An arginine projects from a helix on the target, an AfsR/SARP family transcriptional regulator from Actinomycetes, amid a surface rich in leucine, alanine and valine. The binder is a nanobody, numbered sequentially along its chain. All structures here are models, and every binding outcome is a prediction drawn from them.

Target: MEEDGRLRITLLDGFEAVRGKVVVAIPGARLRSLTVRLALAGGRPVQQHVLADAIWAGDPPAGRAHALQALVSRLRRVLGSAGSVEQTAGGYRLGIDPADVDALRFERRAAAGRQCLRAGDPLGAAALLGDATALWGAWPGAEPAVS

Starting nanobody: EVQLLESGGGLVQAGDSLRLSCAASGRTSSLAAMGWFRQAPGKEREFVAAINLSDGSTYYADSVKGRFTISRDNAKNTVYLQMNSLKPEDTAIYYCAARLEIIPGLGGLQELYHYWGQGTQVTVSS

Backbone model:
Amino acid sequence: MEEDGRLRITLLDGFEAVRGKVVVAIPGARLRSLTVRLALAGGRPVQQHVLADAIWAGDPPAGRAHALQALVSRLRRVLGSAGSVEQTAGGYRLGIDPADVDALRFERRAAAGRQCLRAGDPLGAAALLGDATALWGAWPGAEPAVS
Amino acid sequence: EVQLLESGGGLVQAGDSLRLSCAASGRTSSLAAMGWFRQAPGKEREFVAAINLSDGSTYYADSVKGRFTISRDNAKNTVYLQMNSLKPEDTAIYYCAARLEIIPGLGGLQELYHYWGQGTQVTVSS
């Protein structure tokens, strides 16, 4: 193997999948949507109906289970050796560490910062929570609606 | 099922203003947010602005902050994009999009938008 890195997925500044320094191209909106949903689960299984609802809410295919199987098969081919999609009881999981998903890493940092506050460590909390503004509320940089 | 219809595009000169509208029809009570994306020729589609339909909070791409304003009219299920101080680099097809859930930090992630309009052309000449 020329590249030994783990699969990493960035979501906070647009979708990108990489292994080491190599971009893993994931073409097509539905493949990327499937990948995003599996990545947000942090490597935990996601039930078949949850994936299908997320991917096809506006345009469901006649056979959702079969269509999902075909989409997963295509994702496996696109990922090749860079990553894995495992079938589980009732669903699928992406072989990824939650620390390698930027949105989940920032969420964990925010949780650690809240724990520092409970322990009476405000300097530790400030360091962790300063980066977590985008993860704590609504949208990053959100403004109230103008009436 | 939700359908989105954009309108208000056109040809304008740099420095001009333009207002886009997006009318949503169908099962619109399920929508959590609506927004705008744009695609210039030969470029990838990029996020422009979004509004949370429950609390009215807004989010903007850095390239449009201070110039564009997204707003809504809940009585008509319509979202607007007011575009001021237009520049030639704003030339693109503008797409309305809608989504069923809010995930903090991911308001600009196009892969989470379930419904898309057909687009309206905005052309800004120098």
């Amino acid at each position: 193997m020329e590249e030994d890195g783990r699969l990493r997925i960035t979501l906070l500044d647009g979708f990108e999948a990489v292994r080491g320094k190599v971009v893993v191209a994931i073409p097509g909106a539905r493949l990327r949507s499937l990948t995003v949903r599996l990545a947000l689960a942090g490597g935990r299984p996601v039930q078949q109906h949850v994936l299908a609802d997320a991917i096809w809410a506006g345009d469901p295919p006649a056979g959702r289970a079969h269509a999902l199987q075909a989409l997963v098969s295509r994702l496996r081919r696109v990922l090749g050796s860079a990553g894995s999609v495992e079938q589980t009881a009732g669903g699928y999981r992406l072989g990824i560490d939650p620390a390698d998903v930027d949105a989940l890493r920032f969420e964990r940092r925010a949780a650690a910062g809240r724990q520092c506050l409970r322990a009476g460590d405000p300097l530790g909390a400030a360091a962790l929570l300063g980066d977590a503004t985008a993860l704590w509320g609504a949208w990053p940089g959100a403004e109230p609606a103008v009436s | 099922e939700v359908q989105l219809l954009e309108s208000g595009g056109g040809l304008v000169q740099a420095g001009d203003s333009l207002r886009l509208s997006c009318a949503a029809s169908g099962r619109t009570s399920s929508l959590a947010a609506m927004g705008w994306f744009r695609q210039a020729p030969g470029k990838e589609r990029e996020f422009v602005a979004a509004i949370n339909l429950s609390d009215g909070s807004t989010y903007y791409a850095d390239s449009v902050k201070g110039r564009f304003t997204i707003s809504r009219d809940n009585a008509k299920n319509t979202v607007y994009l007011q575009m001021n101080s237009l520049k030639p680099e704003d030339t693109a097809i503008y797409y309305c999009a809608a989504r069923l859930e809010i995930i903090p930090g991911l308001g600009g992630l196009q892969e989470l938008y379930h419904y898309w309009g057909q687009g309206t052309q905005v052309t800004v000449s120098s």

Initially, the binder's CDR3 spans a hydrophobic patch and forms two salt bridges, from Glu101 to target Arg37 and from Glu111 to target Arg32. Residues from all three CDRs gather around target Trp139.

The first round tries L106Y in CDR3, and computed binding goes down sharply. Leucine packs against target Leu11, Leu12 and Ala103, whereas the tyrosine variant cannot be placed reliably. A larger ring with a polar tip probably fits this aliphatic patch poorly.

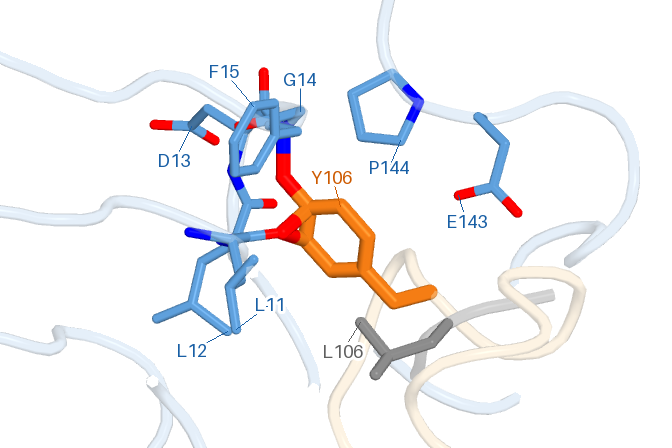
L106Y near target Leu11, Leu12 and Phe15, with the old side chain in gray, the new one in orange and target residues in blue. Dashes in these pictures mark polar contacts in a single prediction; a bond that most other predictions lack is treated as absent in the text.

With G107K, next along the loop, the predicted effect is negative. Glycine only grazes target Trp139, and lysine finds no lasting partner. The nanobody shifts, and its Ala33, Ala50 and Ile102 come off the tryptophan, so the cost may lie in disturbed packing elsewhere.

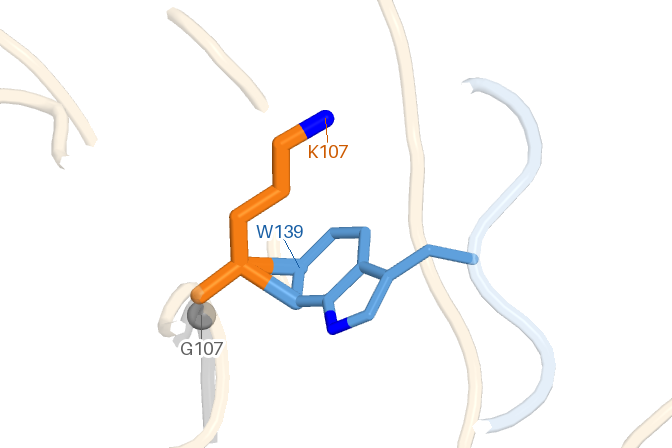
G107K beside target Trp139.

E111V, also in CDR3, sends computed binding far down. Glutamate lies against target Arg32 and Val36 while pairing with the arginine's charge. Short, branched valine cannot form that pair, and no dependable complex emerges.

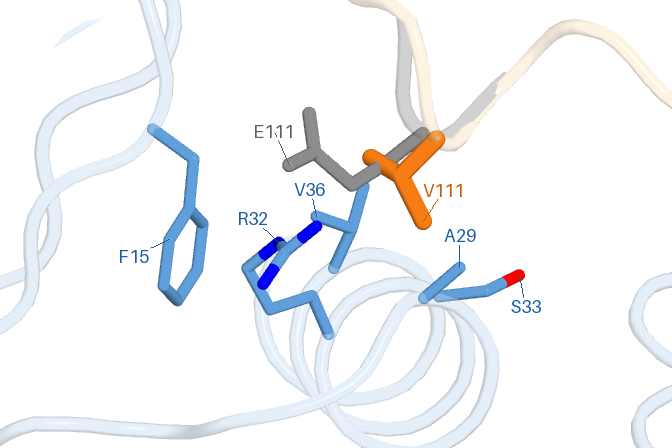
E111V, overlaid on the earlier pose, near target Arg32, Ser33 and Val36.

For E111H, the predicted effect is strongly negative, again without a trustworthy pose. Histidine is polar but no better than valine at supplying a negative charge. Together, the two rounds suggest that target Arg32 needs a carboxylate opposite it.

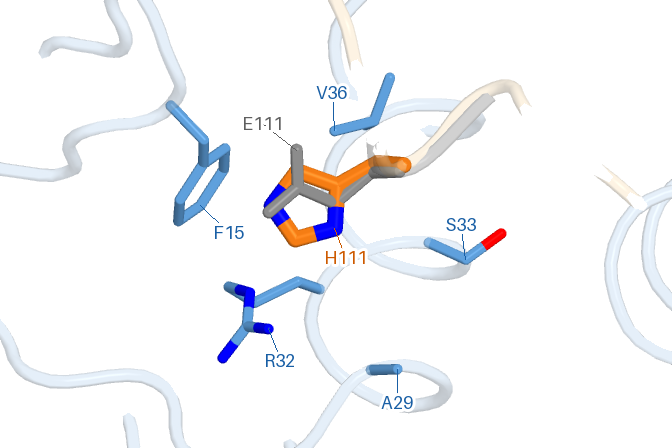
E111H, overlaid on the earlier pose, near target Arg32, Ser33 and Val36.

In CDR1, A33I brings computed binding down. Alanine rests on target Trp139, but isoleucine holds no contact. The pose moves, bringing binder Leu112 onto target Arg37 and taking binder Ile102 off Trp139. The extra bulk may not fit beside the indole ring.

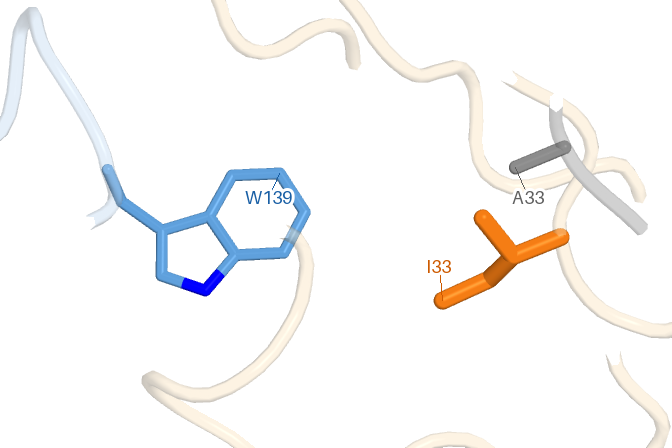
A33I with target Trp139.

The predicted effect of N52H/S57I/I102N, spanning CDR2 and CDR3, is negative. Binder Asn52 and Ile102 pack against target Trp139, and binder Ser57 brushes Ala138; none of their replacements keeps a contact. The shifted nanobody gains a main-chain hydrogen bond from Tyr60 to target Gly141 and packing on Arg37, but loses further contacts with Trp139 and Val36. Stripping the tryptophan of partners may be the cost, though no single replacement can be blamed.

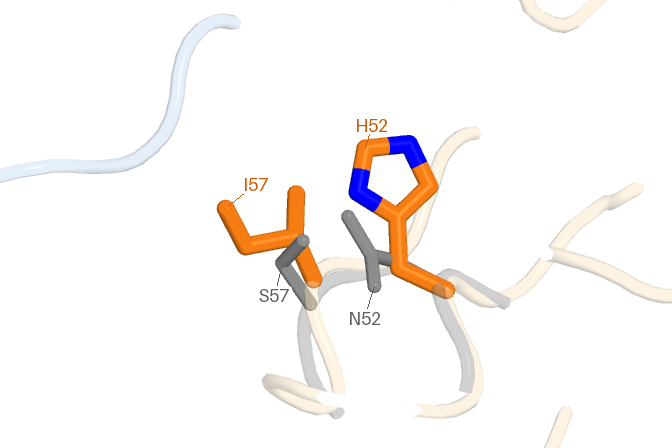
S57I and N52H, with the old binder overlaid on the new pose and no target residue near enough to draw.

With H114E, late in CDR3, computed binding goes up greatly, and this variant becomes the current lead. Histidine packs against target Ala54 and Ala57; glutamate keeps both contacts and adds a salt bridge to Arg37. As the pose adjusts, binder Glu101 gives up that arginine, binder Leu112 settles onto Arg37 and Leu40, and binder Ala33 and Ile102 leave Trp139. Position 114 seems the better place from which to meet the arginine, and some tryptophan packing is apparently expendable.

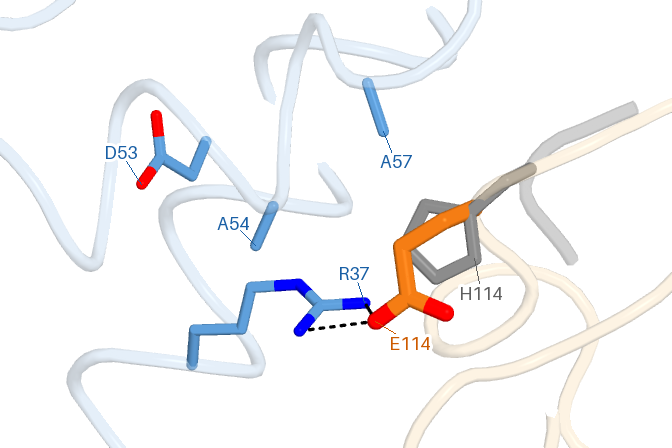
H114E among target Arg37, Asp53, Ala54 and Ala57.

D55S in CDR2 has a strongly negative predicted effect. Neither aspartate nor serine touches the target consistently. The pose shifts and binder Glu111 gains packing on target Ser33, but the contacts do not explain the drop.

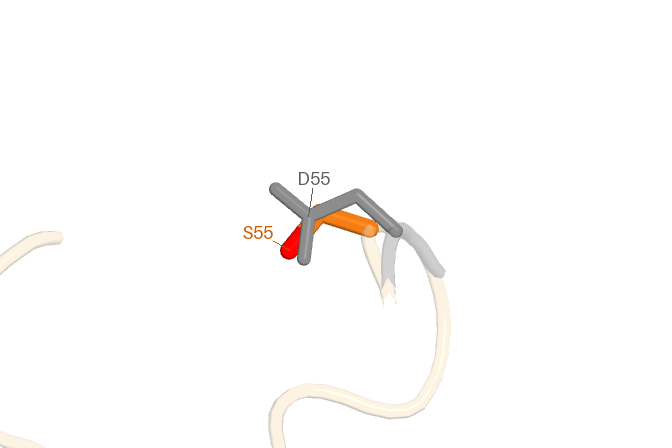
D55S, with the old binder overlaid on the new pose and no target residue near enough to draw.

Computed binding goes down steeply with E114F. Phenylalanine packs on target Ala54, Ile55 and Ala57 but cannot form glutamate's salt bridge. The nanobody shifts, its Glu101 returns to Arg37 and its Leu109 to Val36, and its Leu112 leaves Arg37 and Leu40. Charge appears to matter more here than added hydrophobic surface.

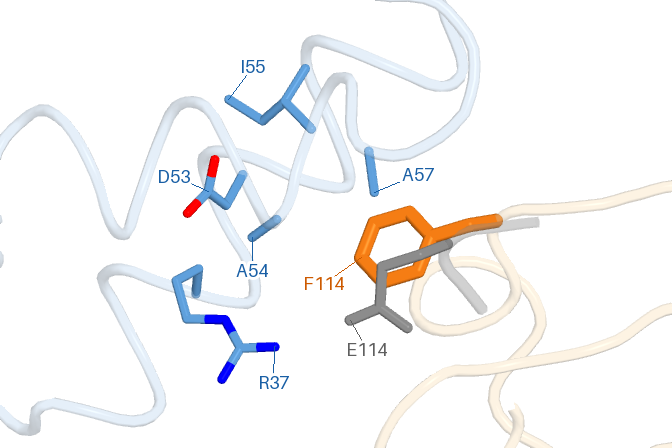
E114F among target Arg37, Ala54, Ile55 and Ala57.

The CDR3 combination L100R/G105L/Q110K is strongly negative in its predicted effect. In the current lead, Leu100 and Gln110 have no stable target contacts, and Gly105 just skims target Leu12 and Trp139. The variant has no reliable pose. Two added positive charges may be unwelcome near the target's arginines, but this round cannot separate the three replacements.

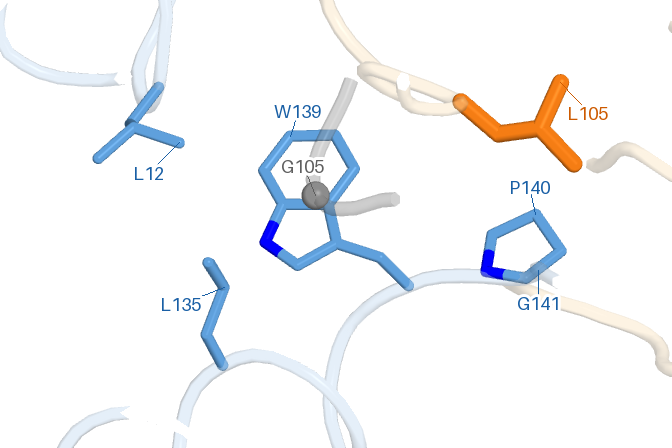
G105L, overlaid on the earlier pose, near target Leu12, Leu135 and Trp139.

G107H leaves computed binding essentially unchanged, so the current lead stays. Glycine's faint contact with target Trp139 disappears, and histidine makes no persistent one. This position can therefore accept a side chain, although lysine, tried in the starting design, fared worse.

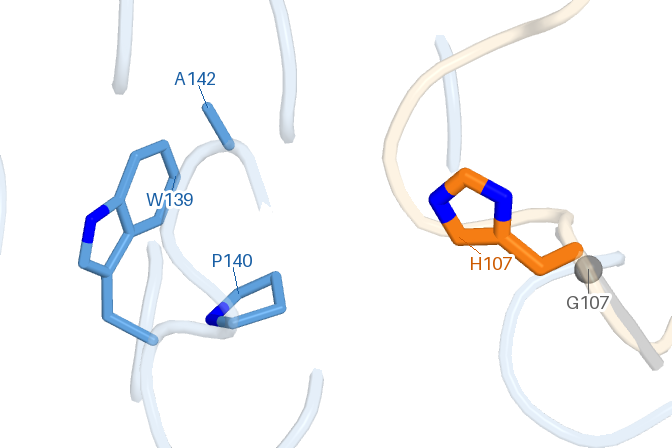
G107H near target Trp139, Pro140 and Ala142.

For D55S/G105L/G107H, the predicted effect is about neutral, and nothing is carried forward. Binder Ser55 stays clear of the target and His107 only brushes Trp139. Leu105, however, turns glycine's glancing contact into packing on target Leu12, Phe106 and Trp136, with a backbone hydrogen bond to Trp139. Since D55S alone is costly and G107H alone is neutral, the leucine may be making up the difference.

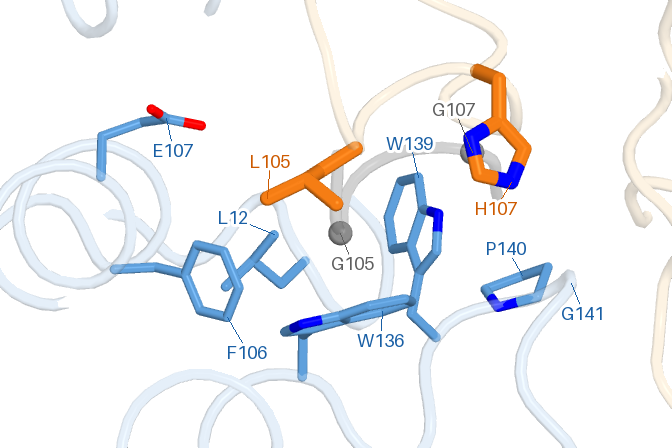
G105L and G107H near target Leu12, Phe106, Trp136 and Trp139.

S57P/L106F/L109Q drives computed binding far down, leaving no credible pose. Binder Ser57 has no regular partner, but Leu106 sits against target Leu11, Leu12, Leu40 and Ala103, and Leu109 against Leu11, Gly14 and Phe15. An aromatic ring may crowd the first spot, as suspected for tyrosine, while glutamine brings a polar amide to the second. Proline could also distort CDR2, so the cause remains unassigned.

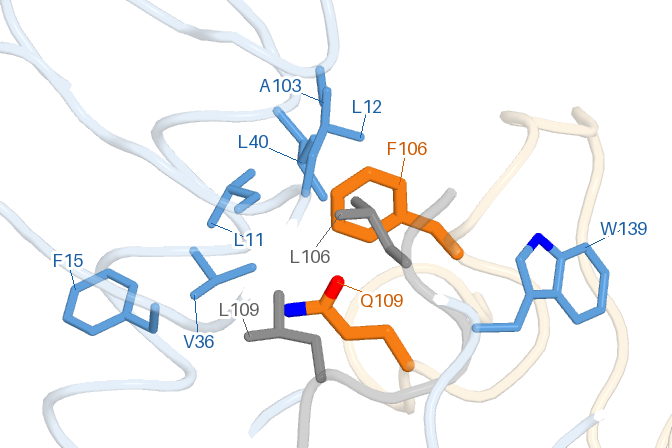
L106F and L109Q against target Leu11, Leu12, Phe15, Val36 and Leu40.

With T58R/G105L/G107H, the predicted effect is positive, and all three replacements enter the current lead. Position 58 in CDR2 has no steady contact as threonine or arginine, and His107 has none either. Binder Leu105 packs on target Leu12 and Phe106, a hydrophobic pair that glycine has no side chain to cover. That is the most visible explanation, but G105L is not tested alone, and Arg58 may contribute indirectly.

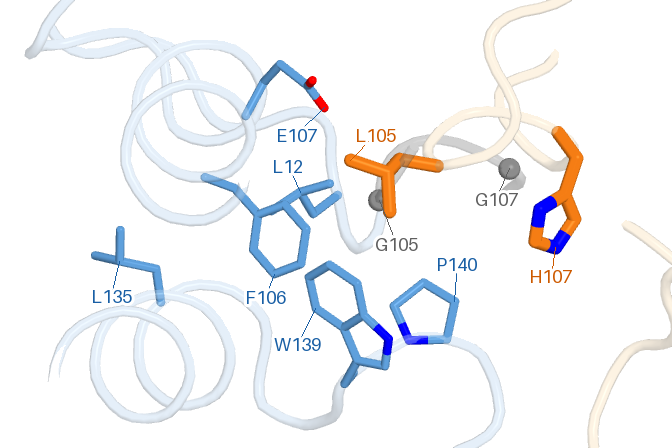
G105L and G107H near target Leu12, Phe106, Leu135 and Trp139.

Computed binding goes down with R58T/L105G/E114N. Position 58 remains out of contact, while glycine at 105 loses target Phe106 and only grazes Leu12. Asn114 hydrogen bonds to the backbone of target Ala54 but gives up the salt bridge to Arg37, which passes back to binder Glu101. Binder Leu109 regains Val36, and Glu111 leaves Phe15. Both the lost leucine packing and the lost charge plausibly contribute.

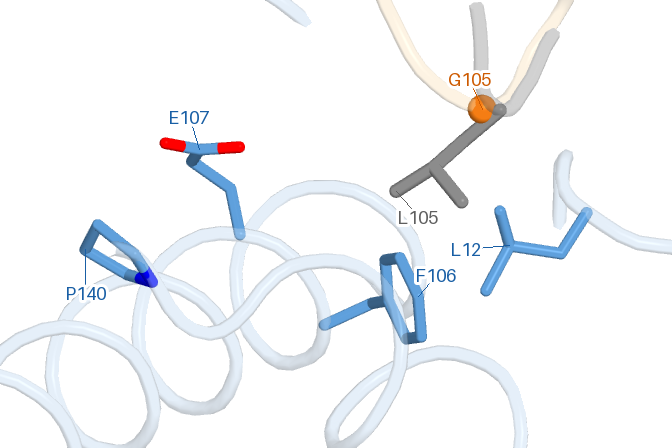
L105G near target Leu12 and Phe106.

The best design overall carries T58R/G105L/G107H/H114E. Its computed binding is far above that of the starting nanobody, and its interface is modelled with confidence.

Final nanobody: EVQLLESGGGLVQAGDSLRLSCAASGRTSSLAAMGWFRQAPGKEREFVAAINLSDGSRYYADSVKGRFTISRDNAKNTVYLQMNSLKPEDTAIYYCAARLEIIPLLHGLQELYEYWGQGTQVTVSS

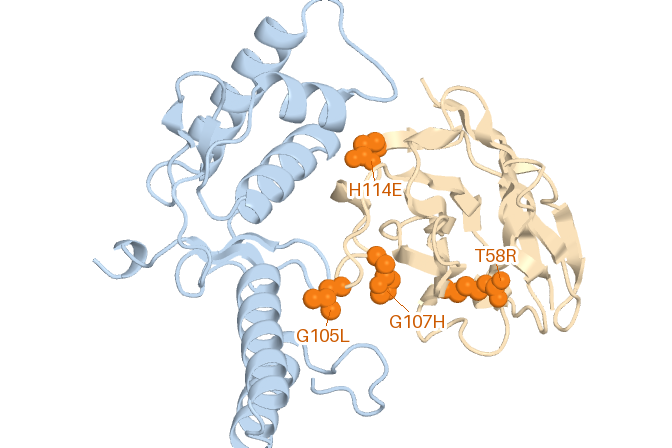
The whole final complex, with the target pale blue, the binder pale orange and side chains that differ from the start as orange spheres.

On this target, the predictions favor a CDR3 that combines aliphatic packing with two well-placed carboxylates. Leucines at binder positions 105, 106 and 109 cover the patch formed by target Leu11, Leu12, Phe15, Leu40, Ala103 and Phe106. Binder Glu111 pairs with target Arg32, and Glu114 pairs with Arg37 while resting on Ala54 and Ala57. Binder Leu112 packs on target Val36, Arg37 and Leu40, and Tyr115 on Ala57 and Gly58, though neither is varied here.

The predictions argue against uncharged side chains at binder positions 111 and 114 and against aromatic rings at 106. Less certainly, they disfavor a polar residue at 109, extra bulk at 33 and added positive charge in CDR3. Binder Asp55 is also worth keeping, even without a visible contact to explain its value.